The starting design is a 63-residue helical minibinder set against the bacterial ribonuclease VapC. All the structures and changes in binding described here come from computation, and none has been measured.

Target sequence: MIAVDTNILVHAHRRDSEFHARAVPKVKALAEGRAAWAIPWPCVHEFFSVATHPRVYAPPSSTADAIGQIDAWLGSPSLVLLGEAESHWQVLRKSLEAGKVTGPLVHDARIAALCAAHGVRELWSMDRDFSRFPELTVRNPLRD

Starting binder: MIRELFEALMRGDEDYDEVYEELAEAVSEDFPELGEGISPDMSREEAKRYFAKFFLRYGLIDR

The predicted pose of the binder on its target:
Amino acid sequence: MIAVDTNILVHAHRRDSEFHARAVPKVKALAEGRAAWAIPWPCVHEFFSVATHPRVYAPPSSTADAIGQIDAWLGSPSLVLLGEAESHWQVLRKSLEAGKVTGPLVHDARIAALCAAHGVRELWSMDRDFSRFPELTVRNPLRD
Amino acid sequence: MIRELFEALMRGDEDYDEVYEELAEAVSEDFPELGEGISPDMSREEAKRYFAKFFLRYGLIDR
């Protein structure tokens, strides 16, 4: 199972991204494929925030456009949303310790812990600096 | 625009401290969780790495 990080989702959505043409077919192949693929719930929030942000994009995506995009991904029958269960602290604690995480790196630890809690071992991201979480393999699908 | 402030910071042409303060303020307002990681004690190199890391992760830049 492959989880998809925020940056891949943003590039697949924004037509004005340099990586748009590469990101669309990668996400589309996951969404239309039979194999399970995942989006961590925090990445849904981050996607919305970035895509609709007037200081990031001009023009920003409208609320309706961003919701429509999320609805399209949720329409994939193979998609799994990764949420934090009641016992999530046990997994997050291990990720924080293993990664020696402090400060804002907690946001990376949250993604890594969600993947670990759901048995997801591969994350697609342009940010390859997840090496501090040894059970997670990070790949940039937008590289040749 | 946040991306334009980031690009100006990375170039380091002039007015680095003004660009940094403007970018840090914008990030703190618009992305509070990222703003909490900004410290006045950060060196220029630490600040550049911090912004580059999280802007890449959030899809704000294309590196």

The binder's fourth helix lies across an acidic patch, where its K53 pairs with target D108 and D127, and its R57 with target D5, E46 and D108. Binder Y50 and F54 rest on target P104. The binder's N-terminus, the end of its second helix, and its loop residues F31 and L60 gather around the target stretch from V50 to Y57. Its C-terminal tail runs past target E18 and F19. Each candidate is made from, and compared with, the best design so far, which I call the reference.

If the binder takes the mutation E33P, its complex with the target is predicted to form less readily. E33, in the third helix, lies against target H107, while the proline version cannot be placed reliably. Proline restricts the backbone and lacks an amide hydrogen, so it may distort this helix. The starting design remains the reference.

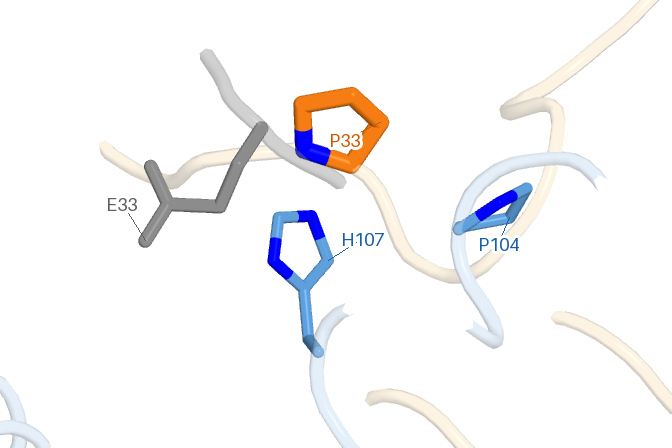
E33P, laid onto the earlier design's pose near target P104 and H107, with the old side chain gray, the new one orange and target residues blue. Dashes in these pictures mark polar contacts in a single prediction; some don't hold up in repeat predictions, and the text doesn't count them.

R57Y renders the binder far less sticky toward the target in the prediction. Besides its salt bridges to target D5, E46 and D108, the arginine touches D127 and hydrogen bonds through its backbone to N7. No trustworthy pose emerges with tyrosine. A neutral ring cannot balance clustered carboxylates, which probably explains the size of the loss.

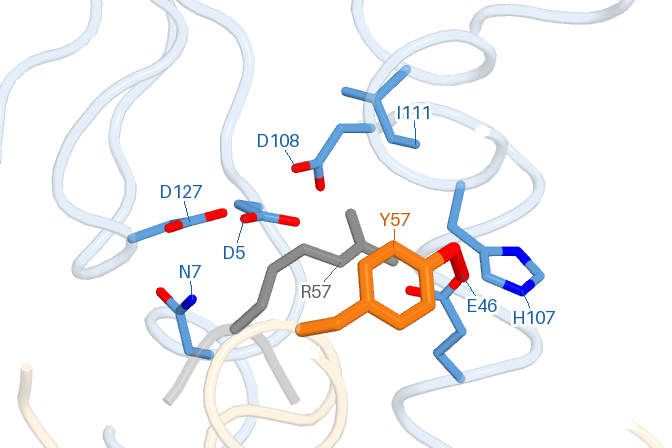
R57Y among target D5, N7, E46, H107, D108, I111 and D127.

With E33T, predicted affinity is about maintained, and the reference keeps its glutamate. Threonine leans on target H107 just as glutamate does. This suggests that the negative charge is dispensable here, and that proline's trouble comes from something else, plausibly its backbone.

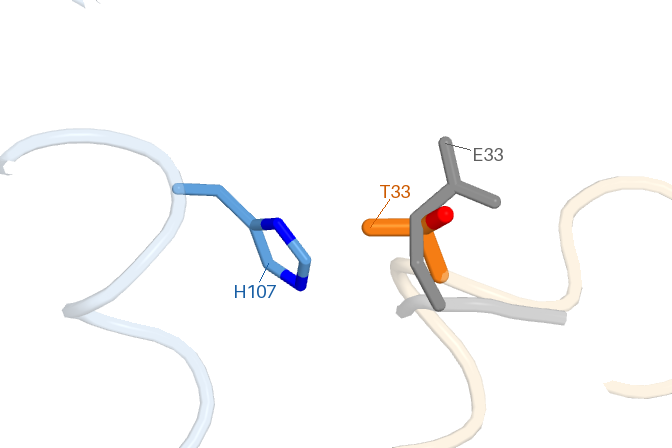
E33T beside target H107.

Y50E is computed to make the binder bind worse. The tyrosine, in the fourth helix, covers target P104, and the glutamate candidate has no dependable placement. Aromatic faces pair well with proline rings, whereas a carboxylate prefers water, so lost nonpolar packing is a reasonable reading.

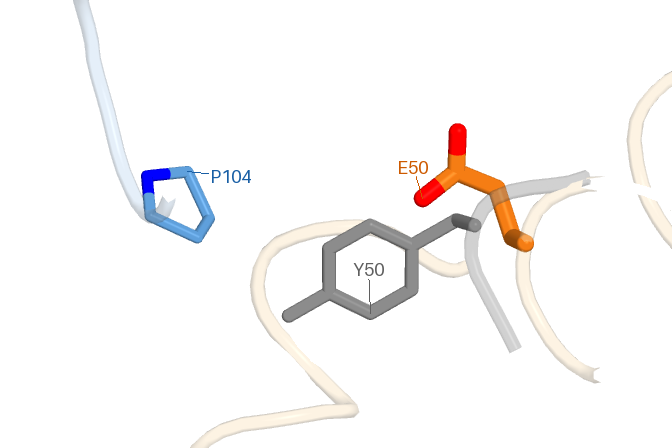
Y50E next to target P104.

With D62S, the binder's modelled hold on the target tightens. In the tail, aspartate puts a negative charge close to target E18 while touching F19. Serine keeps the F19 contact and hydrogen bonds to E18, apparently turning a repulsion into an attraction. Elsewhere, binder R57 gains contact with target F130, and binder L56 loses contact with target D127. This candidate becomes the reference.

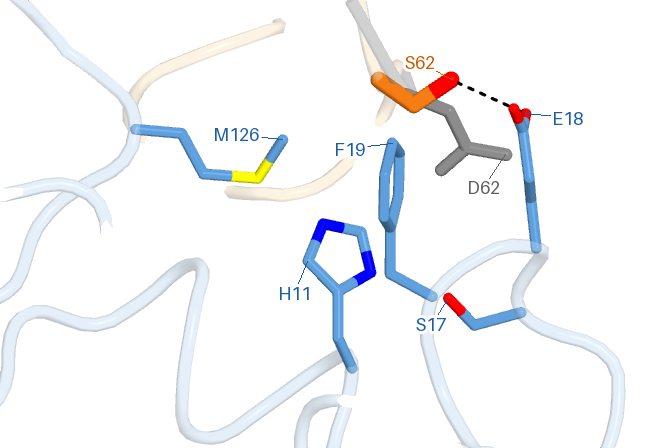
D62S with target H11, S17, E18, F19 and M126.

If the new reference undergoes I61H, the complex is expected to form far less readily. This tail isoleucine only grazes target H11, and the histidine version yields no reliable pose. So slight a contact does not explain so large a loss. Isoleucine may help shape the binder's own tail, but that is a guess.

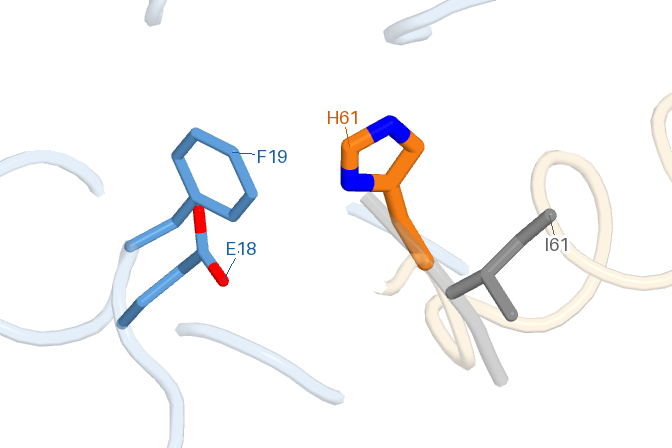
I61H near target E18 and F19.

D30E leaves the binder less sticky in the model. From the second helix, aspartate hydrogen bonds to and rests against target H53, and forms a salt bridge with R55. Where the glutamate candidate sits is uncertain. Since the charge is unchanged, the likely problem is reach: an extra methylene could carry the carboxylate past its partners.

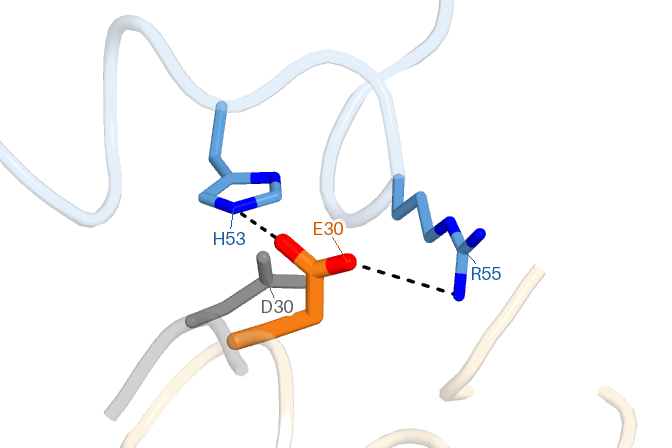
D30E alongside target H53 and R55.

For M1A, predicted affinity worsens. The binder's first residue spreads along target R55, V56, Y57 and A58 in the reference, and the alanine version cannot be positioned with confidence. A long, flexible methionine can mould itself to a loop, and a methyl group presumably covers too little of it.

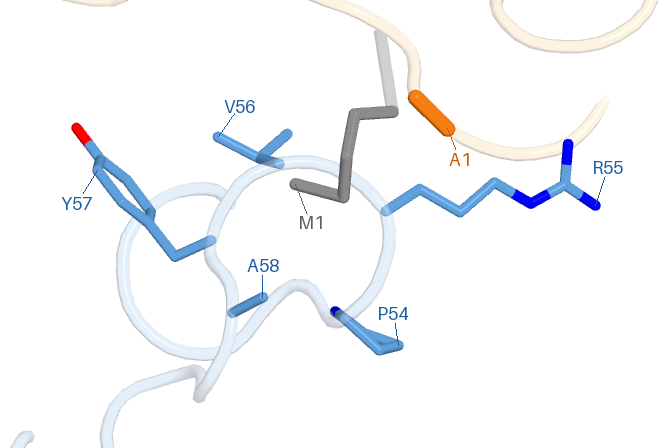
M1A by the target loop from P54 to A58.

G59L makes the binder bind far worse, according to the prediction. This glycine sits in the loop just after the fourth helix and makes a backbone hydrogen bond to target Y57. Leucine gives no convincing bound arrangement. Glycine fits tight spaces and allows backbone angles that other residues resist, and either property could matter here.

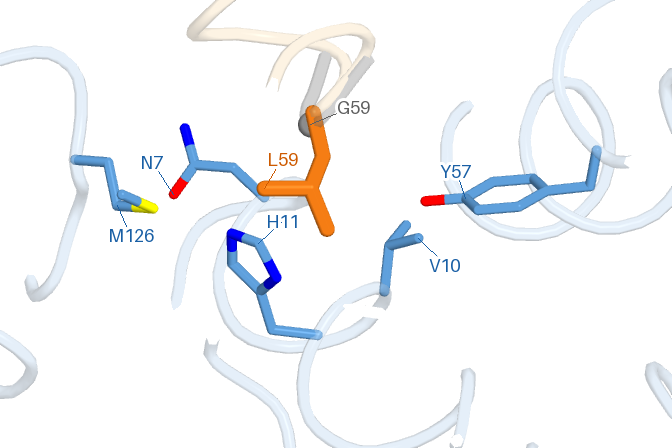
G59L with target N7, V10, H11, Y57 and M126.

With Y50A, the computed hold loosens. Alanine removes the ring that lies on target P104, and the resulting pose is unresolved. Because a small neutral residue loses ground as glutamate does, the missing ring is a better common explanation than an unwelcome charge.

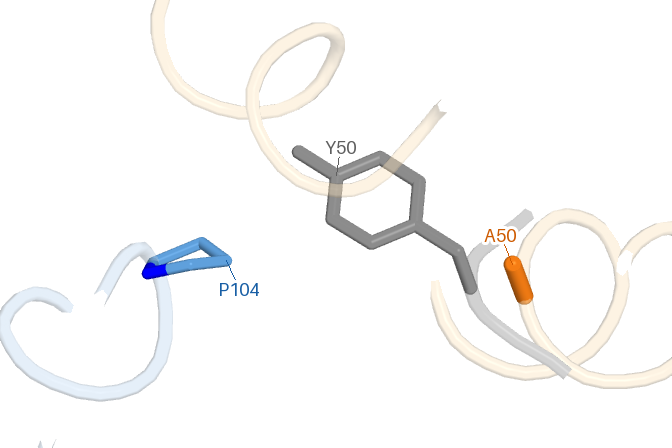
Y50A opposite target P104.

Given L60I, the binder is predicted to form its complex more readily. Both versions of this loop residue nestle against target V50 and V56, and the hydrogen bond from binder S62 to target E18 drops out of the model. The contacts alone do not account for the gain, though branching nearer the backbone may fit the valines better or steady the loop. The reference now carries D62S and L60I.

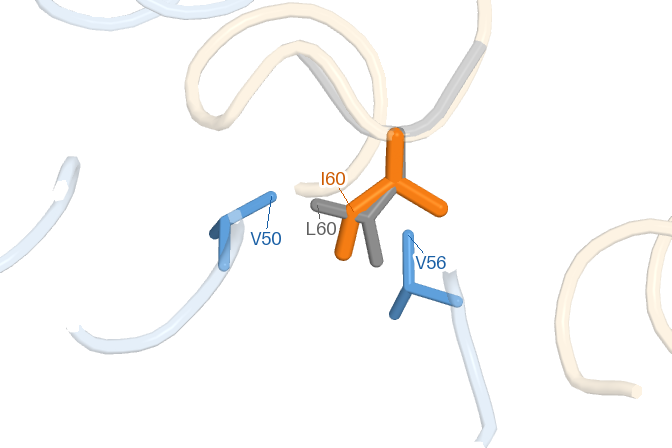
L60I against target V50 and V56.

L34Q is expected to render the binder less sticky. The leucine, in the third helix, has no consistent contact with the target, and glutamine merely brushes H107. Meanwhile, binder F31 comes off target V50 and binder F54 comes off target P104. I infer that leucine supports these aromatic residues from within the binder, a job that suits a polar amide poorly.

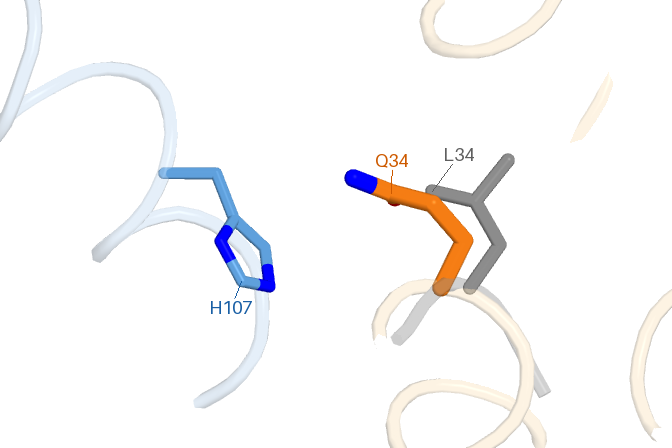
L34Q near target H107.

After A26F, predicted affinity improves. Alanine in the second helix scarcely reaches target R55, whereas phenylalanine lies against H53, R55 and V56. The surroundings shift too: binder E22 takes over from E29 and D30 in pairing with target R55, and binder F31 leaves target V56. Binder M1 picks up target A58 again, and binder E33 adds a backbone hydrogen bond to target H107. The ring probably fills unused space, where histidine, valine and the arginine's stem all offer packing surface. A26F joins D62S and L60I in the reference.

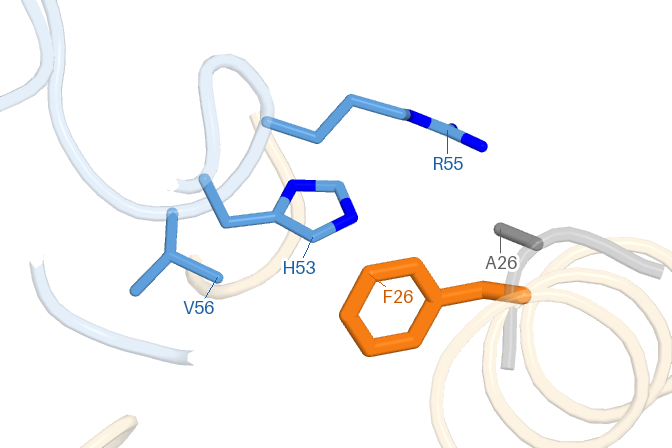
A26F with target H53, R55 and V56.

Y20F has the binder binding about the same in the model. Neither residue at this second-helix position makes lasting contact with the target, so removing the hydroxyl plausibly changes nothing the target encounters. The mutation is not carried forward.

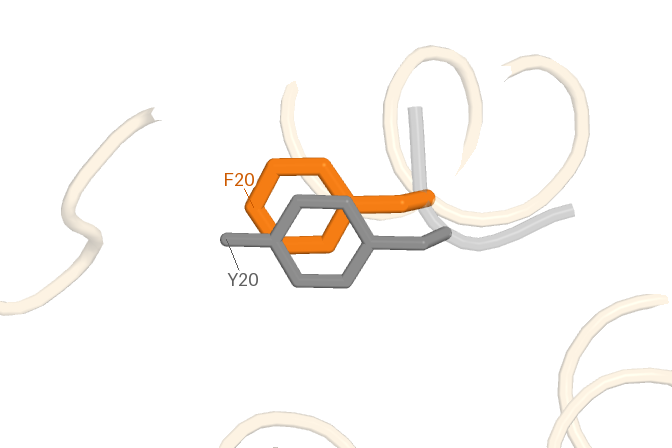
Y20F, with no target residue close enough to be drawn.

With S62R, the predicted hold loosens sharply. In the current reference, serine once again hydrogen bonds to target E18 and touches F19. Arginine contacts both and forms a salt bridge with E18, but binder E33 also ends up near the like-charged target E46. The bulky side chain may shift the binder's seating at a cost the salt bridge cannot repay. Taken with aspartate, this points to a preference for something small and neutral.

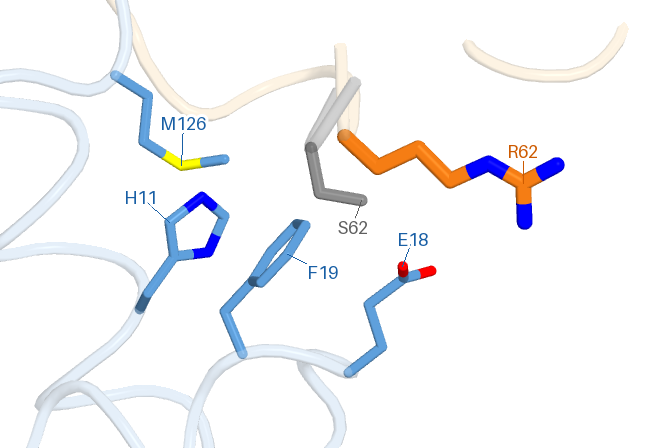
S62R among target H11, E18, F19 and M126.

If the binder takes R3K, the complex is predicted to form about as readily. Arginine in the first helix hydrogen bonds to the backbone of target V56, and lysine finds no steady partner. That bond seems to contribute little, perhaps because water can replace it. The reference keeps R3.

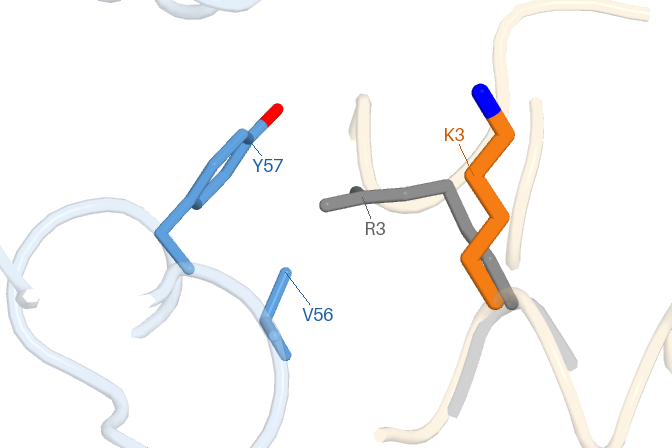
R3K beside target V56 and Y57.

L56S makes the modelled binder far less sticky. Leucine in the fourth helix presses on target M126, while serine only skims M126 and N7. Binder L34 gains contact with target H107, but binder K53 and R57 lose their packing on target D127 and F130, respectively. The leucine likely both covers the nonpolar methionine and helps seat its charged neighbours.

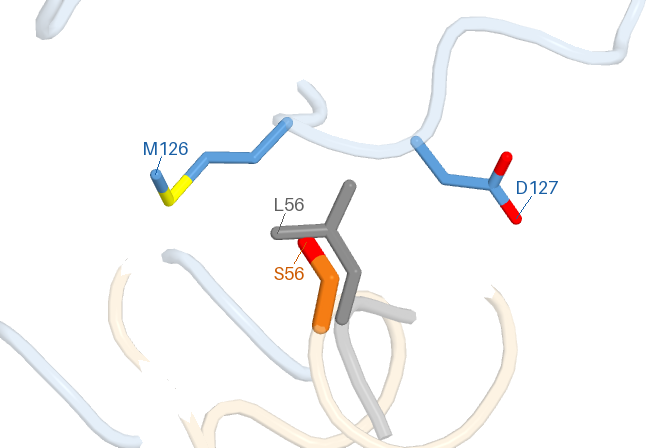
L56S next to target M126 and D127.

For G59F, computed affinity falls steeply. Phenylalanine reaches target V50, but the backbone hydrogen bond to target Y57 is gone. Binder I2 and L34 gain contacts with target V56 and H107, respectively. Against that, binder R3 loses its bond to target V56, and binder K53 and F54 no longer pack against target D127 and P104. Making room for the ring appears to disturb much of the interface.

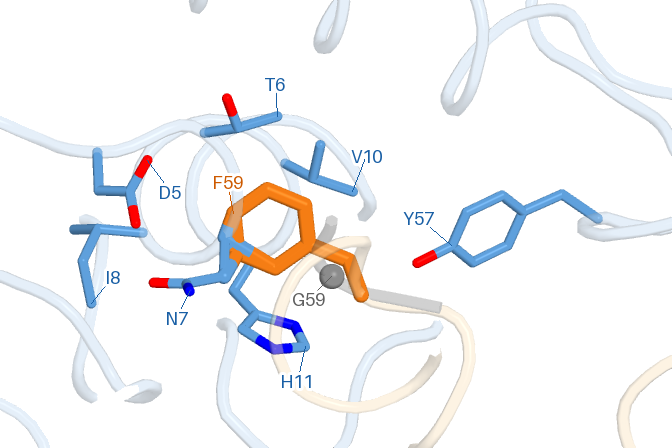
G59F with target D5, T6, N7, I8, V10, H11 and Y57.

G59I is predicted to make the binder bind far worse. Glycine's backbone bonds to target Y57 in the reference, while the isoleucine candidate settles into no credible pose. Leucine, phenylalanine and isoleucine differ in shape yet all cost heavily, which fits a need for glycine's small size or its backbone freedom. These candidates cannot tell the two apart.

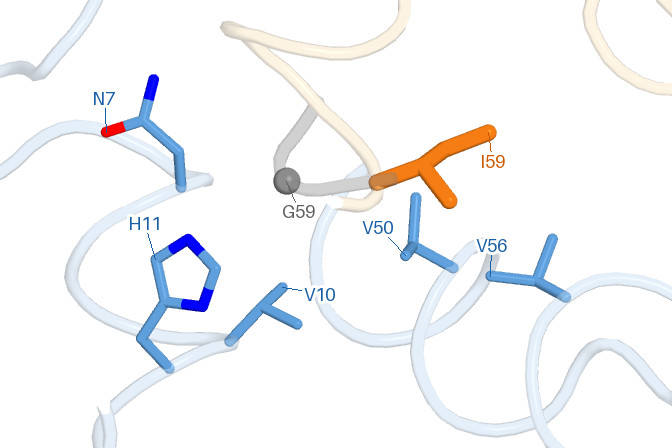
G59I near target N7, V10, H11, V50 and V56.

The best design overall carries A26F, L60I and D62S. It is predicted to bind far better than the start, and its interface is modelled with confidence.

Final binder: MIRELFEALMRGDEDYDEVYEELAEFVSEDFPELGEGISPDMSREEAKRYFAKFFLRYGIISR

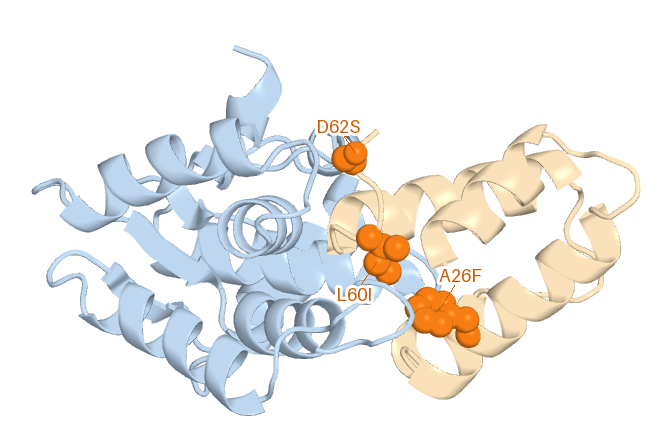
The whole final complex, with the target pale blue, the binder pale orange and the side chains that differ from the start as orange spheres.

For this target, the predictions favor a binder that brings positive charge to the acidic patch and surrounds it with nonpolar packing. Binder R57 meets target D5, E46 and D108, and binder K53, which no candidate tests, meets target D108, D127 and D129. Beside them, the binder does best with an aromatic ring at 50 for target P104 and a leucine at 56 for target M126. Along the target stretch from V50 to A58, the favored binder residues are a long methionine at 1, a phenylalanine at 26, a short aspartate at 30 and an isoleucine at 60. Near target E18, a small, neutral hydrogen-bonding residue suits binder position 62.

The predictions tolerate conservative swaps at binder positions 3 and 20, and threonine at 33. They weigh against proline at 33, a bulky residue in place of G59, and either aspartate or arginine at 62. They also favor keeping binder L34 and I61 hydrophobic, even though these residues make little direct contact with the target.